The surface this binder covered was a stretch of beta strands, with a neighboring helix and loops, rich in aromatic and aliphatic side chains. It belonged to a DUF234 domain-containing protein from Thermotoga, and our sequence may be just one domain of that protein. Every structure and outcome I describe was computed, and none was measured.

The target: MYVCKHCGSAMNKDVEIDIVGIKGNTLYVGECKWSNKKIDVRVLDRLRSKVPYLLKDLQVDNLSVVYYLFSRSGFDGLKETEEVKLVELKDLFR

The starting minibinder, 86 residues long: MSSAEDLLLEFKMRAAILMLRRINGSSTKPFAKMNSKTVTIMIEKDGDDYFIEVRRKSKDKKRRLNLAPDDASYIMEKAQELLKEL

Co-folded model of the target and the binder:
Amino acid sequence: MYVCKHCGSAMNKDVEIDIVGIKGNTLYVGECKWSNKKIDVRVLDRLRSKVPYLLKDLQVDNLSVVYYLFSRSGFDGLKETEEVKLVELKDLFR
Amino acid sequence: MSSAEDLLLEFKMRAAILMLRRINGSSTKPFAKMNSKTVTIMIEKDGDDYFIEVRRKSKDKKRRLNLAPDDASYIMEKAQELLKEL
């Protein structure tokens, strides 16, 4: 059984990540926006900026990182890639 | 507990469950951890089973359950029941 002990948003008070997950050598980080505004690249960039702090807390390097963005109201100017996943509210209730 | 806080928590839990379903695999047991202002929730997926741990931050209290089947609405209901106990 493989379970990471330091996964989650238990870094310091100044940096919080909504969802943190691990499988194998891949770190998953998620940002949930409950807003009438669409998620754009600024939200993604802010989430990316948090990852170095999470990695330091986990005391690991060389993890692949996948970003999940969960939006109430959709996305603007973002495309899904292998490393960036876009999830809308309607997908959460199916 | 407020309806707005409940909706945000439900949103985050459904997001975590969807992510766990997508990243699930036979060789490892993925898990996700979620934060809100008042609670921390950890969900671990093991095949069709879920292990859920709920911690209330202000009281440093937690509860843990093993749940099946894989049903997001059911998991949400059980997490909310645990929160009422804390």

In the starting model, the binder laid its first helix across this surface. Its Phe11 sat among the target's Cys32, Trp34, Phe70, Leu89 and Leu92, while its Met19 met the target's Ile19, Tyr28 and Tyr68. The binder's first strand made backbone hydrogen bonds to the target's Val20 and Ile22. Each mutant was built on the parent sequence, meaning the best design up to that point, and its swaps were kept only if it outdid that parent.

The modeled complex suggested that Thr28Ser, Lys33Leu and Glu44Arg together left binding essentially unchanged. Binder position 28, in a loop, only grazed the target, and position 44, on the second strand, had no steady contact. Position 33 traded a backbone hydrogen bond to the target's Val20 for one to its Met1, and such bonds need no particular side chain.

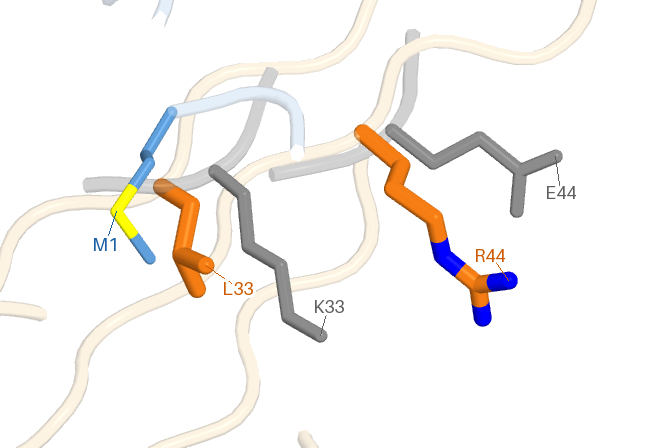
Lys33Leu and Glu44Arg with the target's Met1, the old binder laid onto the new pose; in the close-ups, old side chains are gray, new ones orange and target residues blue. Dashes in these pictures mark polar contacts in a single prediction; the text counts only contacts that most of the models share.

Per the model, Asn35Leu with Glu44Val probably impaired recognition of the target. Position 35, on the binder's first strand, went from brushing the target's Asp18 to brushing its Glu16, and position 44 still had no steady partner. Such faint contacts did not explain the loss.

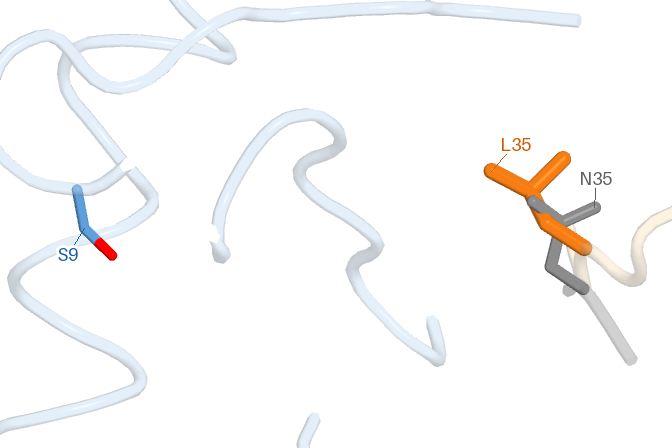
Asn35Leu with the target's Ser9.

Carrying Phe11Leu and Arg14Gln, the binder was predicted to interact more weakly than the parent sequence, and it could not be placed reliably. Phe11 had filled a broad hydrophobic site, while Arg14 had lain against the target's Leu92 and Phe93 and hydrogen-bonded to the Leu92 backbone. Both replacements were smaller, so either may have fallen short of those partners.

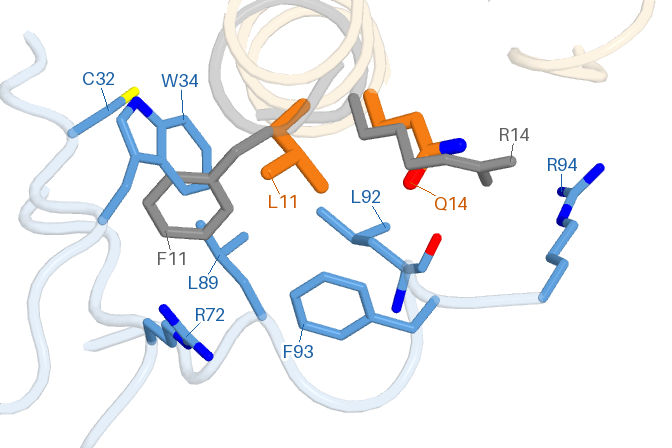
Phe11Leu and Arg14Gln among the target's Cys32, Trp34, Leu89, Leu92 and Phe93.

Modeling suggested that Glu10Asp with Ala15Pro loosened binding greatly, leaving the binder's position uncertain. Glu10 had rested on the target's Phe93, and Ala15 on its Phe70 and Leu92. I suspected the proline, which cannot donate the backbone hydrogen bond needed in the middle of a helix.

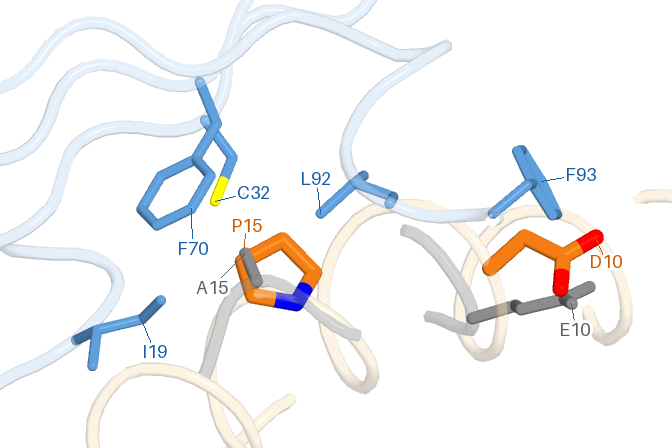
Ala15Pro and Glu10Asp near the target's Phe70, Leu92 and Phe93.

According to the model, Arg14Leu, Gly25Pro and Glu44Pro probably impaired recognition severely, and no trustworthy complex emerged. Leucine could not offer arginine's hydrogen bond to the target's Leu92. The prolines, in a loop and a strand that had little to do with the target, may also have strained the binder's own fold.

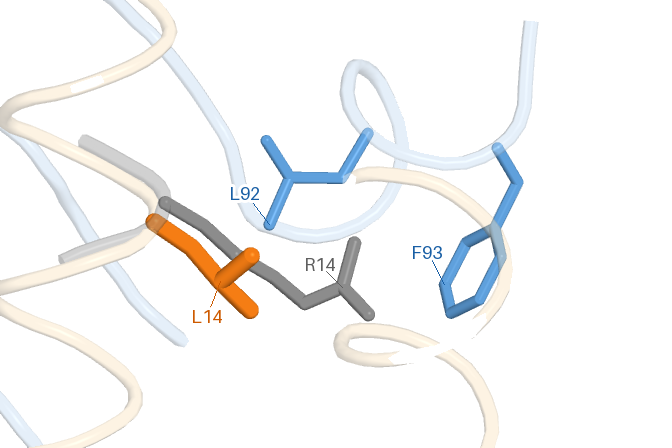
Arg14Leu beside the target's Leu92 and Phe93.

With Phe11Lys, Ala15Ile and Thr28Asn, the predicted interaction was far weaker than the parent's, again without a dependable placement. The first swap put a charge where an aromatic ring had been surrounded by the target, and the second added branched bulk where alanine had met the target's Phe70. Either seemed a likelier cause than the peripheral loop swap.

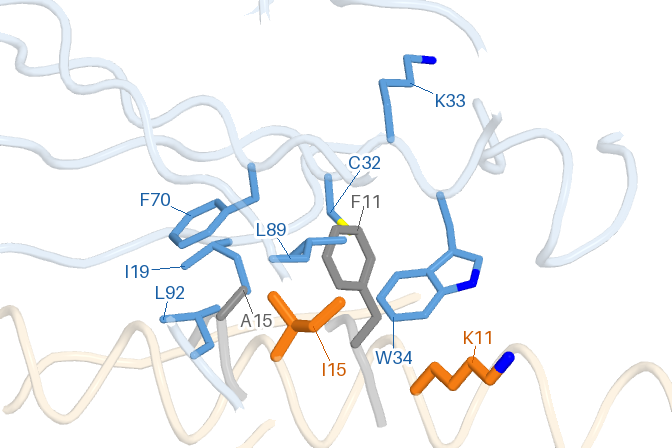
Phe11Lys and Ala15Ile among the target's Cys32, Trp34, Phe70 and Leu92.

The modeled complex suggested that Arg14Val, Leu18Tyr and Arg22Val, all on the first helix, loosened binding. Val14 still touched the target's Leu92 and Phe93 but lost the hydrogen bond, and the binder's Glu10 left Phe93. Tyr18 newly reached the target's Tyr68 and Phe70, and Val22 stayed on Tyr68. The extra aromatic packing apparently did not make up for what was lost.

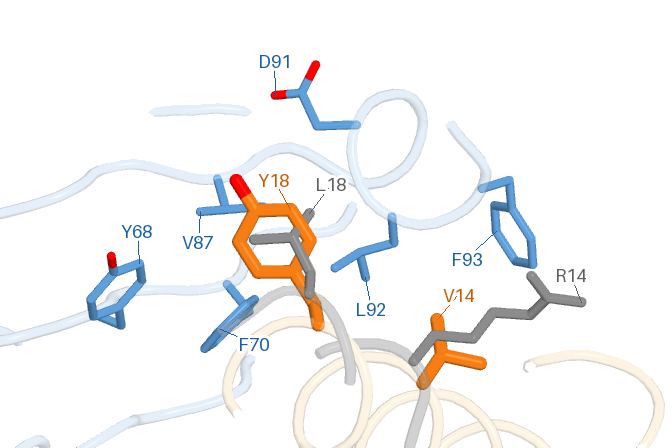
Leu18Tyr and Arg14Val with the target's Tyr68, Phe70, Leu92 and Phe93.

Per the model, Ala15Val with Asn35Lys probably did great harm to recognition, and the binder found no convincing position. Asn35 had hardly met the target, whereas Ala15 faced its Phe70 and Leu92 directly. I inferred that even valine might crowd this close approach, although position 35 had also been changed in an earlier weaker mutant.

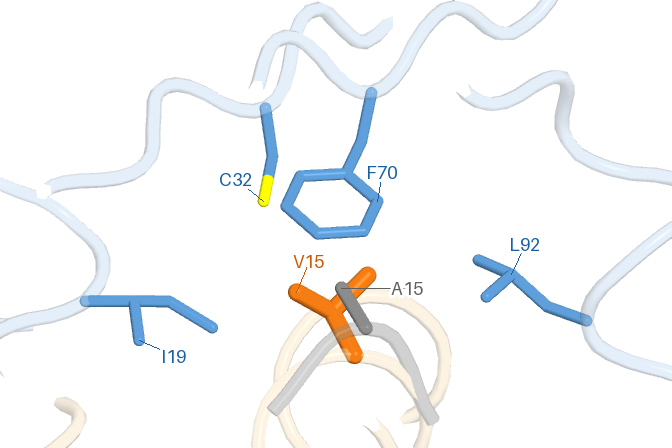
Ala15Val near the target's Ile19, Cys32, Phe70 and Leu92.

Carrying Met19Leu and Ile23Leu, the binder was expected to hold the target about as well as the parent did. Leu19 kept methionine's contacts with the target's Ile19, Tyr28 and Tyr68. Leu23, at the helix end, stayed on the target's Lys23 and Tyr28 and added Gly21, but lost a backbone hydrogen bond. Similar hydrophobic side chains seemed to do similar work, and the starting design remained the parent.

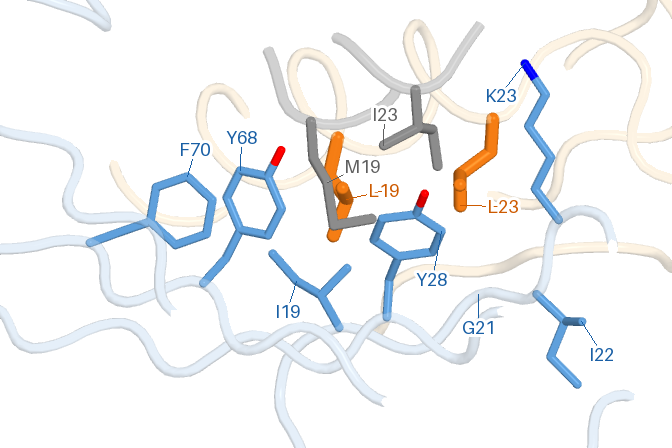
Met19Leu and Ile23Leu with the target's Ile19, Lys23, Tyr28 and Tyr68.

The prediction for Ile23Leu with Pro30Ala was tighter binding, and this mutant became the parent sequence. Leu23 again lay against the target's Lys23 and Tyr28 without the backbone hydrogen bond, and the binder's Thr28 now met that lysine too. Ala30 only skimmed the target's Ile22. Removing proline may have let the first strand settle better, but neither swap was tried alone.

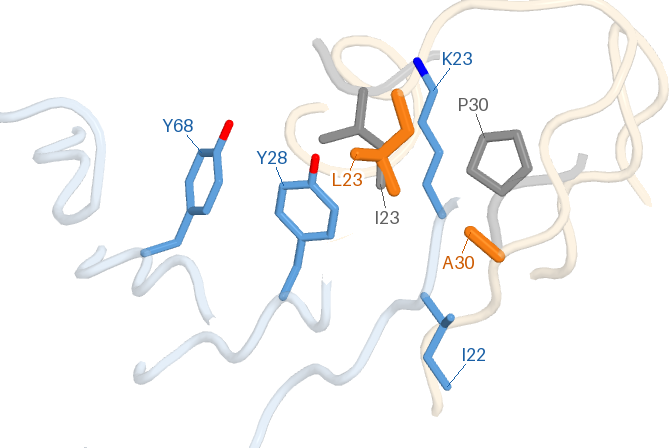
Ile23Leu and Pro30Ala near the target's Ile22, Lys23 and Tyr28.

In the model, Ala15Phe with Phe31Tyr probably impaired recognition. Phe15 reached well beyond the target's Phe70, to residues including Cys32, Leu89 and Leu92, while Tyr31 packed on the target's Val3 and Val20 and paired with the Val20 backbone. But the binder's Arg14 lost its hydrogen bond, and its Glu10 left the target's Phe93. The big ring may have gained its contacts by dislodging its neighbors.

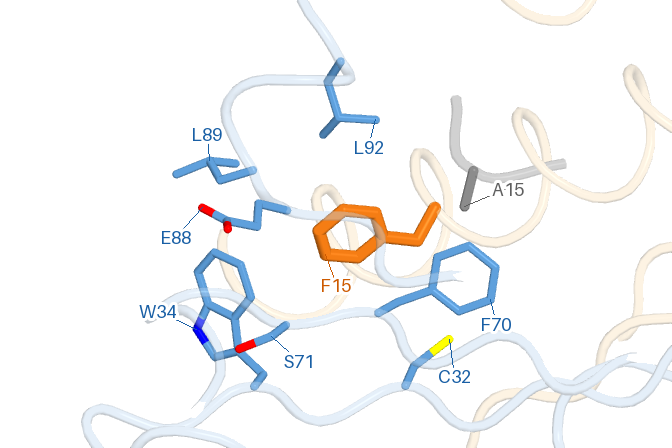
Ala15Phe among the target's Cys32, Phe70, Leu89 and Leu92.

Bearing Glu10Val, Leu23Tyr and Phe31Ile, the binder formed a weaker computed interaction than the parent. Val10 no longer reached the target's Phe93, Tyr23 kept the target's Tyr28 but lost its Lys23, and Ile31 made only glancing contacts. Thinner packing toward both ends of the helix could account for this.

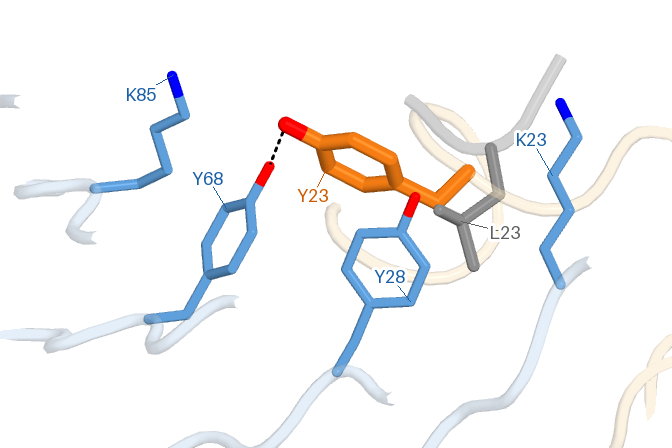
Leu23Tyr with the target's Lys23, Tyr28 and Tyr68.

The modeled complex suggested that Leu23Tyr with Met34Ala loosened binding sharply. This time Tyr23 touched both the target's Lys23 and Tyr28 and made a backbone hydrogen bond, while Ala34 gave up only a faint contact with the target's Met1. The contacts did not explain so large a drop, though shrinking a strand residue might have unsettled the binder itself.

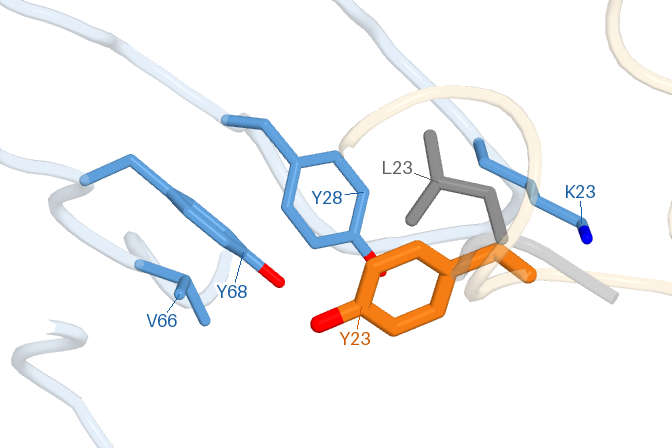
Leu23Tyr with the target's Lys23, Tyr28, Val66 and Tyr68.

Per the model, Ala16Val with Phe31Leu probably enhanced recognition greatly, so both swaps entered the parent sequence. Val16 presented more hydrophobic surface to the target's Ile19, and Leu31 made a backbone hydrogen bond with the target's Val20, which Phe31 had merely brushed. The binder shifted, bringing its Leu18 and Met19 onto the target's Phe70 and breaking the salt bridge from its Lys12 to the target's Asp18. I read this as a better joint fit of helix and strand, without crediting either swap alone.

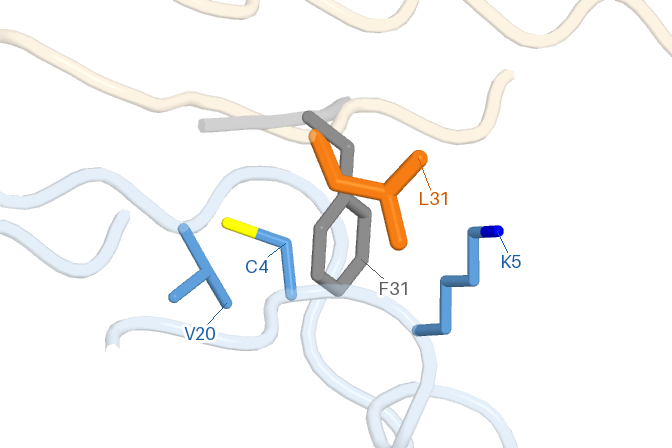
Phe31Leu with the target's Cys4, Lys5 and Val20, the old binder laid onto the new pose.

Carrying Glu10Asp, Lys29Ser and Leu65Ala, the binder roughly matched the parent's predicted interaction, and the swaps were not kept. The shorter Asp10 scarcely reached the target's Phe93, Ser29 preserved the backbone bond to the target's Ile22, and position 65, on the fourth strand, had no steady contact. Tolerance of aspartate here strengthened my earlier suspicion of Ala15Pro.

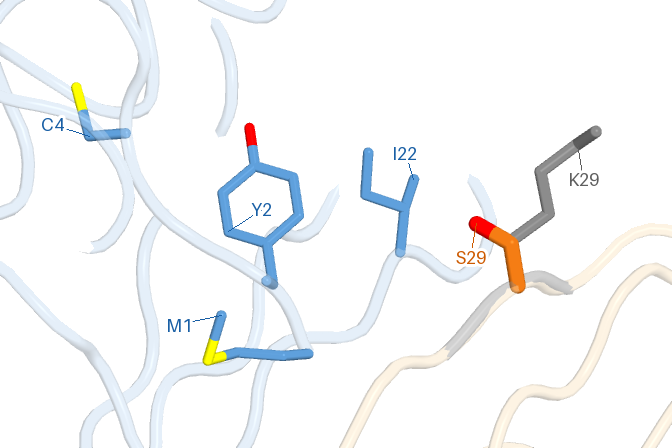
Lys29Ser with the target's Met1, Tyr2, Cys4 and Ile22.

Modeling suggested that Leu8Met, Ala30Leu and Glu44Met tightened binding, and all three joined the parent sequence. Met8 stayed on the target's Trp34, and Met44 had no steady partner. Leu30 packed against the target's Ile19, which alanine had not reached. The binder's Phe11 also gained the target's Arg72, while its Leu18 left Tyr68 and Phe70. The new hydrophobic contact from the strand was a plausible, though unisolated, source of the gain.

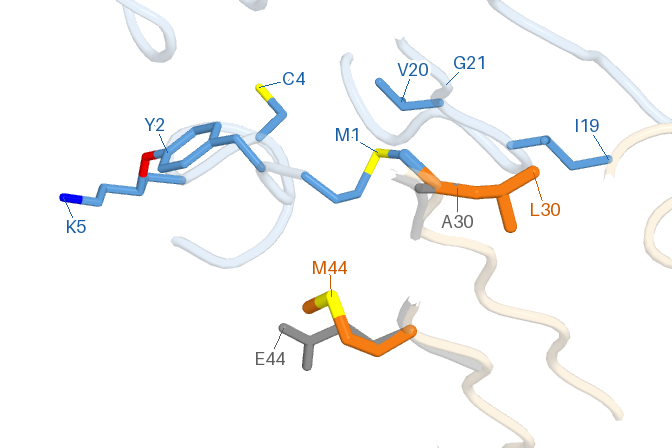
Ala30Leu and Glu44Met with the target's Lys5, Ile19, Val20 and Gly21.

According to the model, Gly25Leu with Ser27Arg probably impaired recognition. Neither loop position had much contact with the target before or after. Nearby, however, the binder's Arg22 lost a hydrogen bond to the target's Tyr68, and the backbone bond to the target's Lys23 passed from the binder's Asn24 to its Leu23. Glycine may have allowed a turn that other residues make poorly.

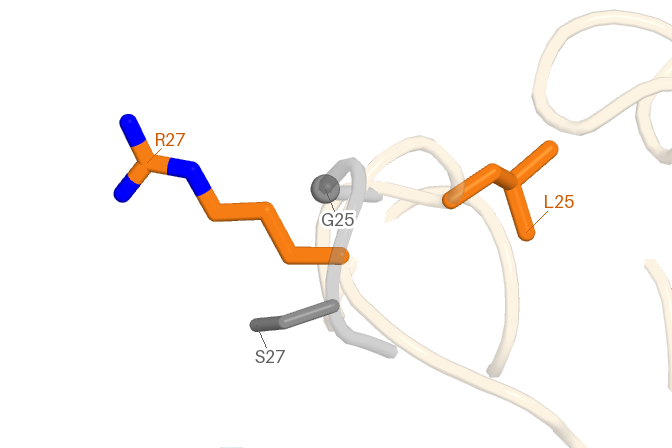
Ser27Arg and Gly25Leu, with no target residue close enough to be drawn.

With Leu7Arg and Met19Leu, the expected interaction was about equal to the parent's, so the parent stood. Arg7 still lay on the target's Trp34, as arginine's long side chain can do on an aromatic ring. Leu19 let go of the target's Tyr28 but kept Ile19, Tyr68 and Phe70, which was apparently enough.

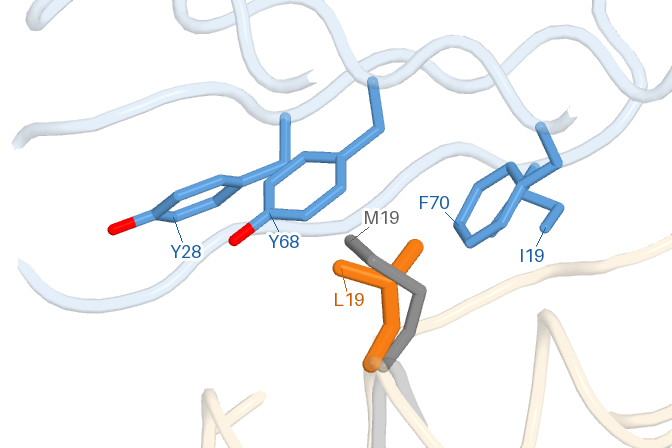
Met19Leu among the target's Ile19, Tyr28, Tyr68 and Phe70.

The modeled complex suggested that Leu23Ile, Lys29Phe and Leu30Met loosened binding. Ile23 kept the target's Tyr28 and added Gly21, and Phe29 packed on the target's Ile22 while keeping its backbone bond. Met30, though, only grazed the target's Ile19. That lost packing fitted a role for Leu30, although the other swaps could have contributed.

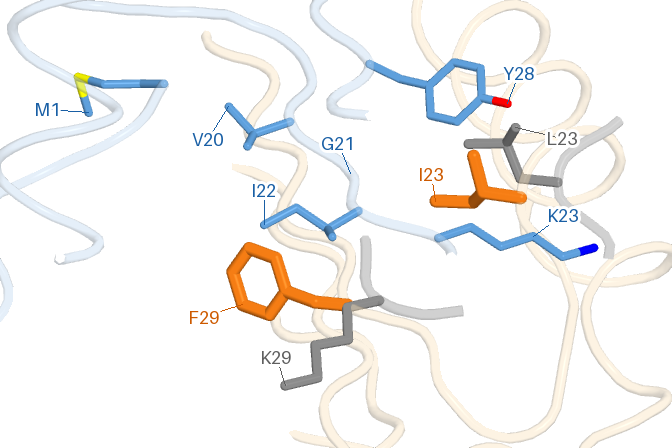
Lys29Phe and Leu23Ile with the target's Gly21, Ile22, Lys23 and Tyr28.

The best design overall was therefore the one formed when Leu8Met, Ala30Leu and Glu44Met joined the parent. Relative to the start, it carried Leu8Met, Ala16Val, Ile23Leu, Pro30Leu, Phe31Leu and Glu44Met. It was predicted to bind far better, with a confidently modeled interface.

Its sequence: MSSAEDLMLEFKMRAVILMLRRLNGSSTKLLAKMNSKTVTIMIMKDGDDYFIEVRRKSKDKKRRLNLAPDDASYIMEKAQELLKEL

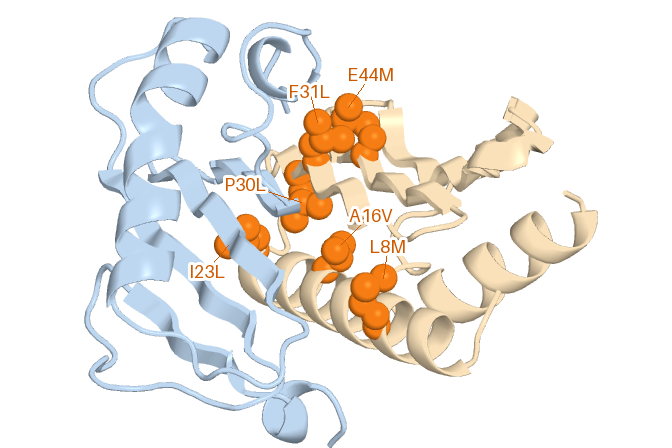
The whole final complex, with the target pale blue, the binder pale orange and the side chains that differ from the start as orange spheres.

So what did this target want? With the caution that swaps always came in groups, the predictions favored a largely hydrophobic helix face. It had phenylalanine at binder position 11 for the site around the target's Trp34 and Phe70, arginine at 14 to reach the target's Leu92 backbone, and a small alanine at 15. Methionine or leucine served at 19 against the target's Tyr68 and Phe70, and leucine at 23 against its Tyr28.

They also favored covering the target's Ile19 with aliphatic side chains, valine at binder position 16 and leucine at 30. Alongside, the binder's Lys29, Leu31 and Lys33 paired through their backbones with the target's Ile22, Val20 and Asp18. The salt bridge to Asp18 appeared dispensable.

The changes to avoid, by these predictions, were a smaller or charged residue at binder position 11, loss of Arg14, anything larger than alanine at 15, tyrosine at 23, replacement of Gly25, and new prolines in helices or strands. Added bulk seemed useful only where it left the neighboring anchors in place.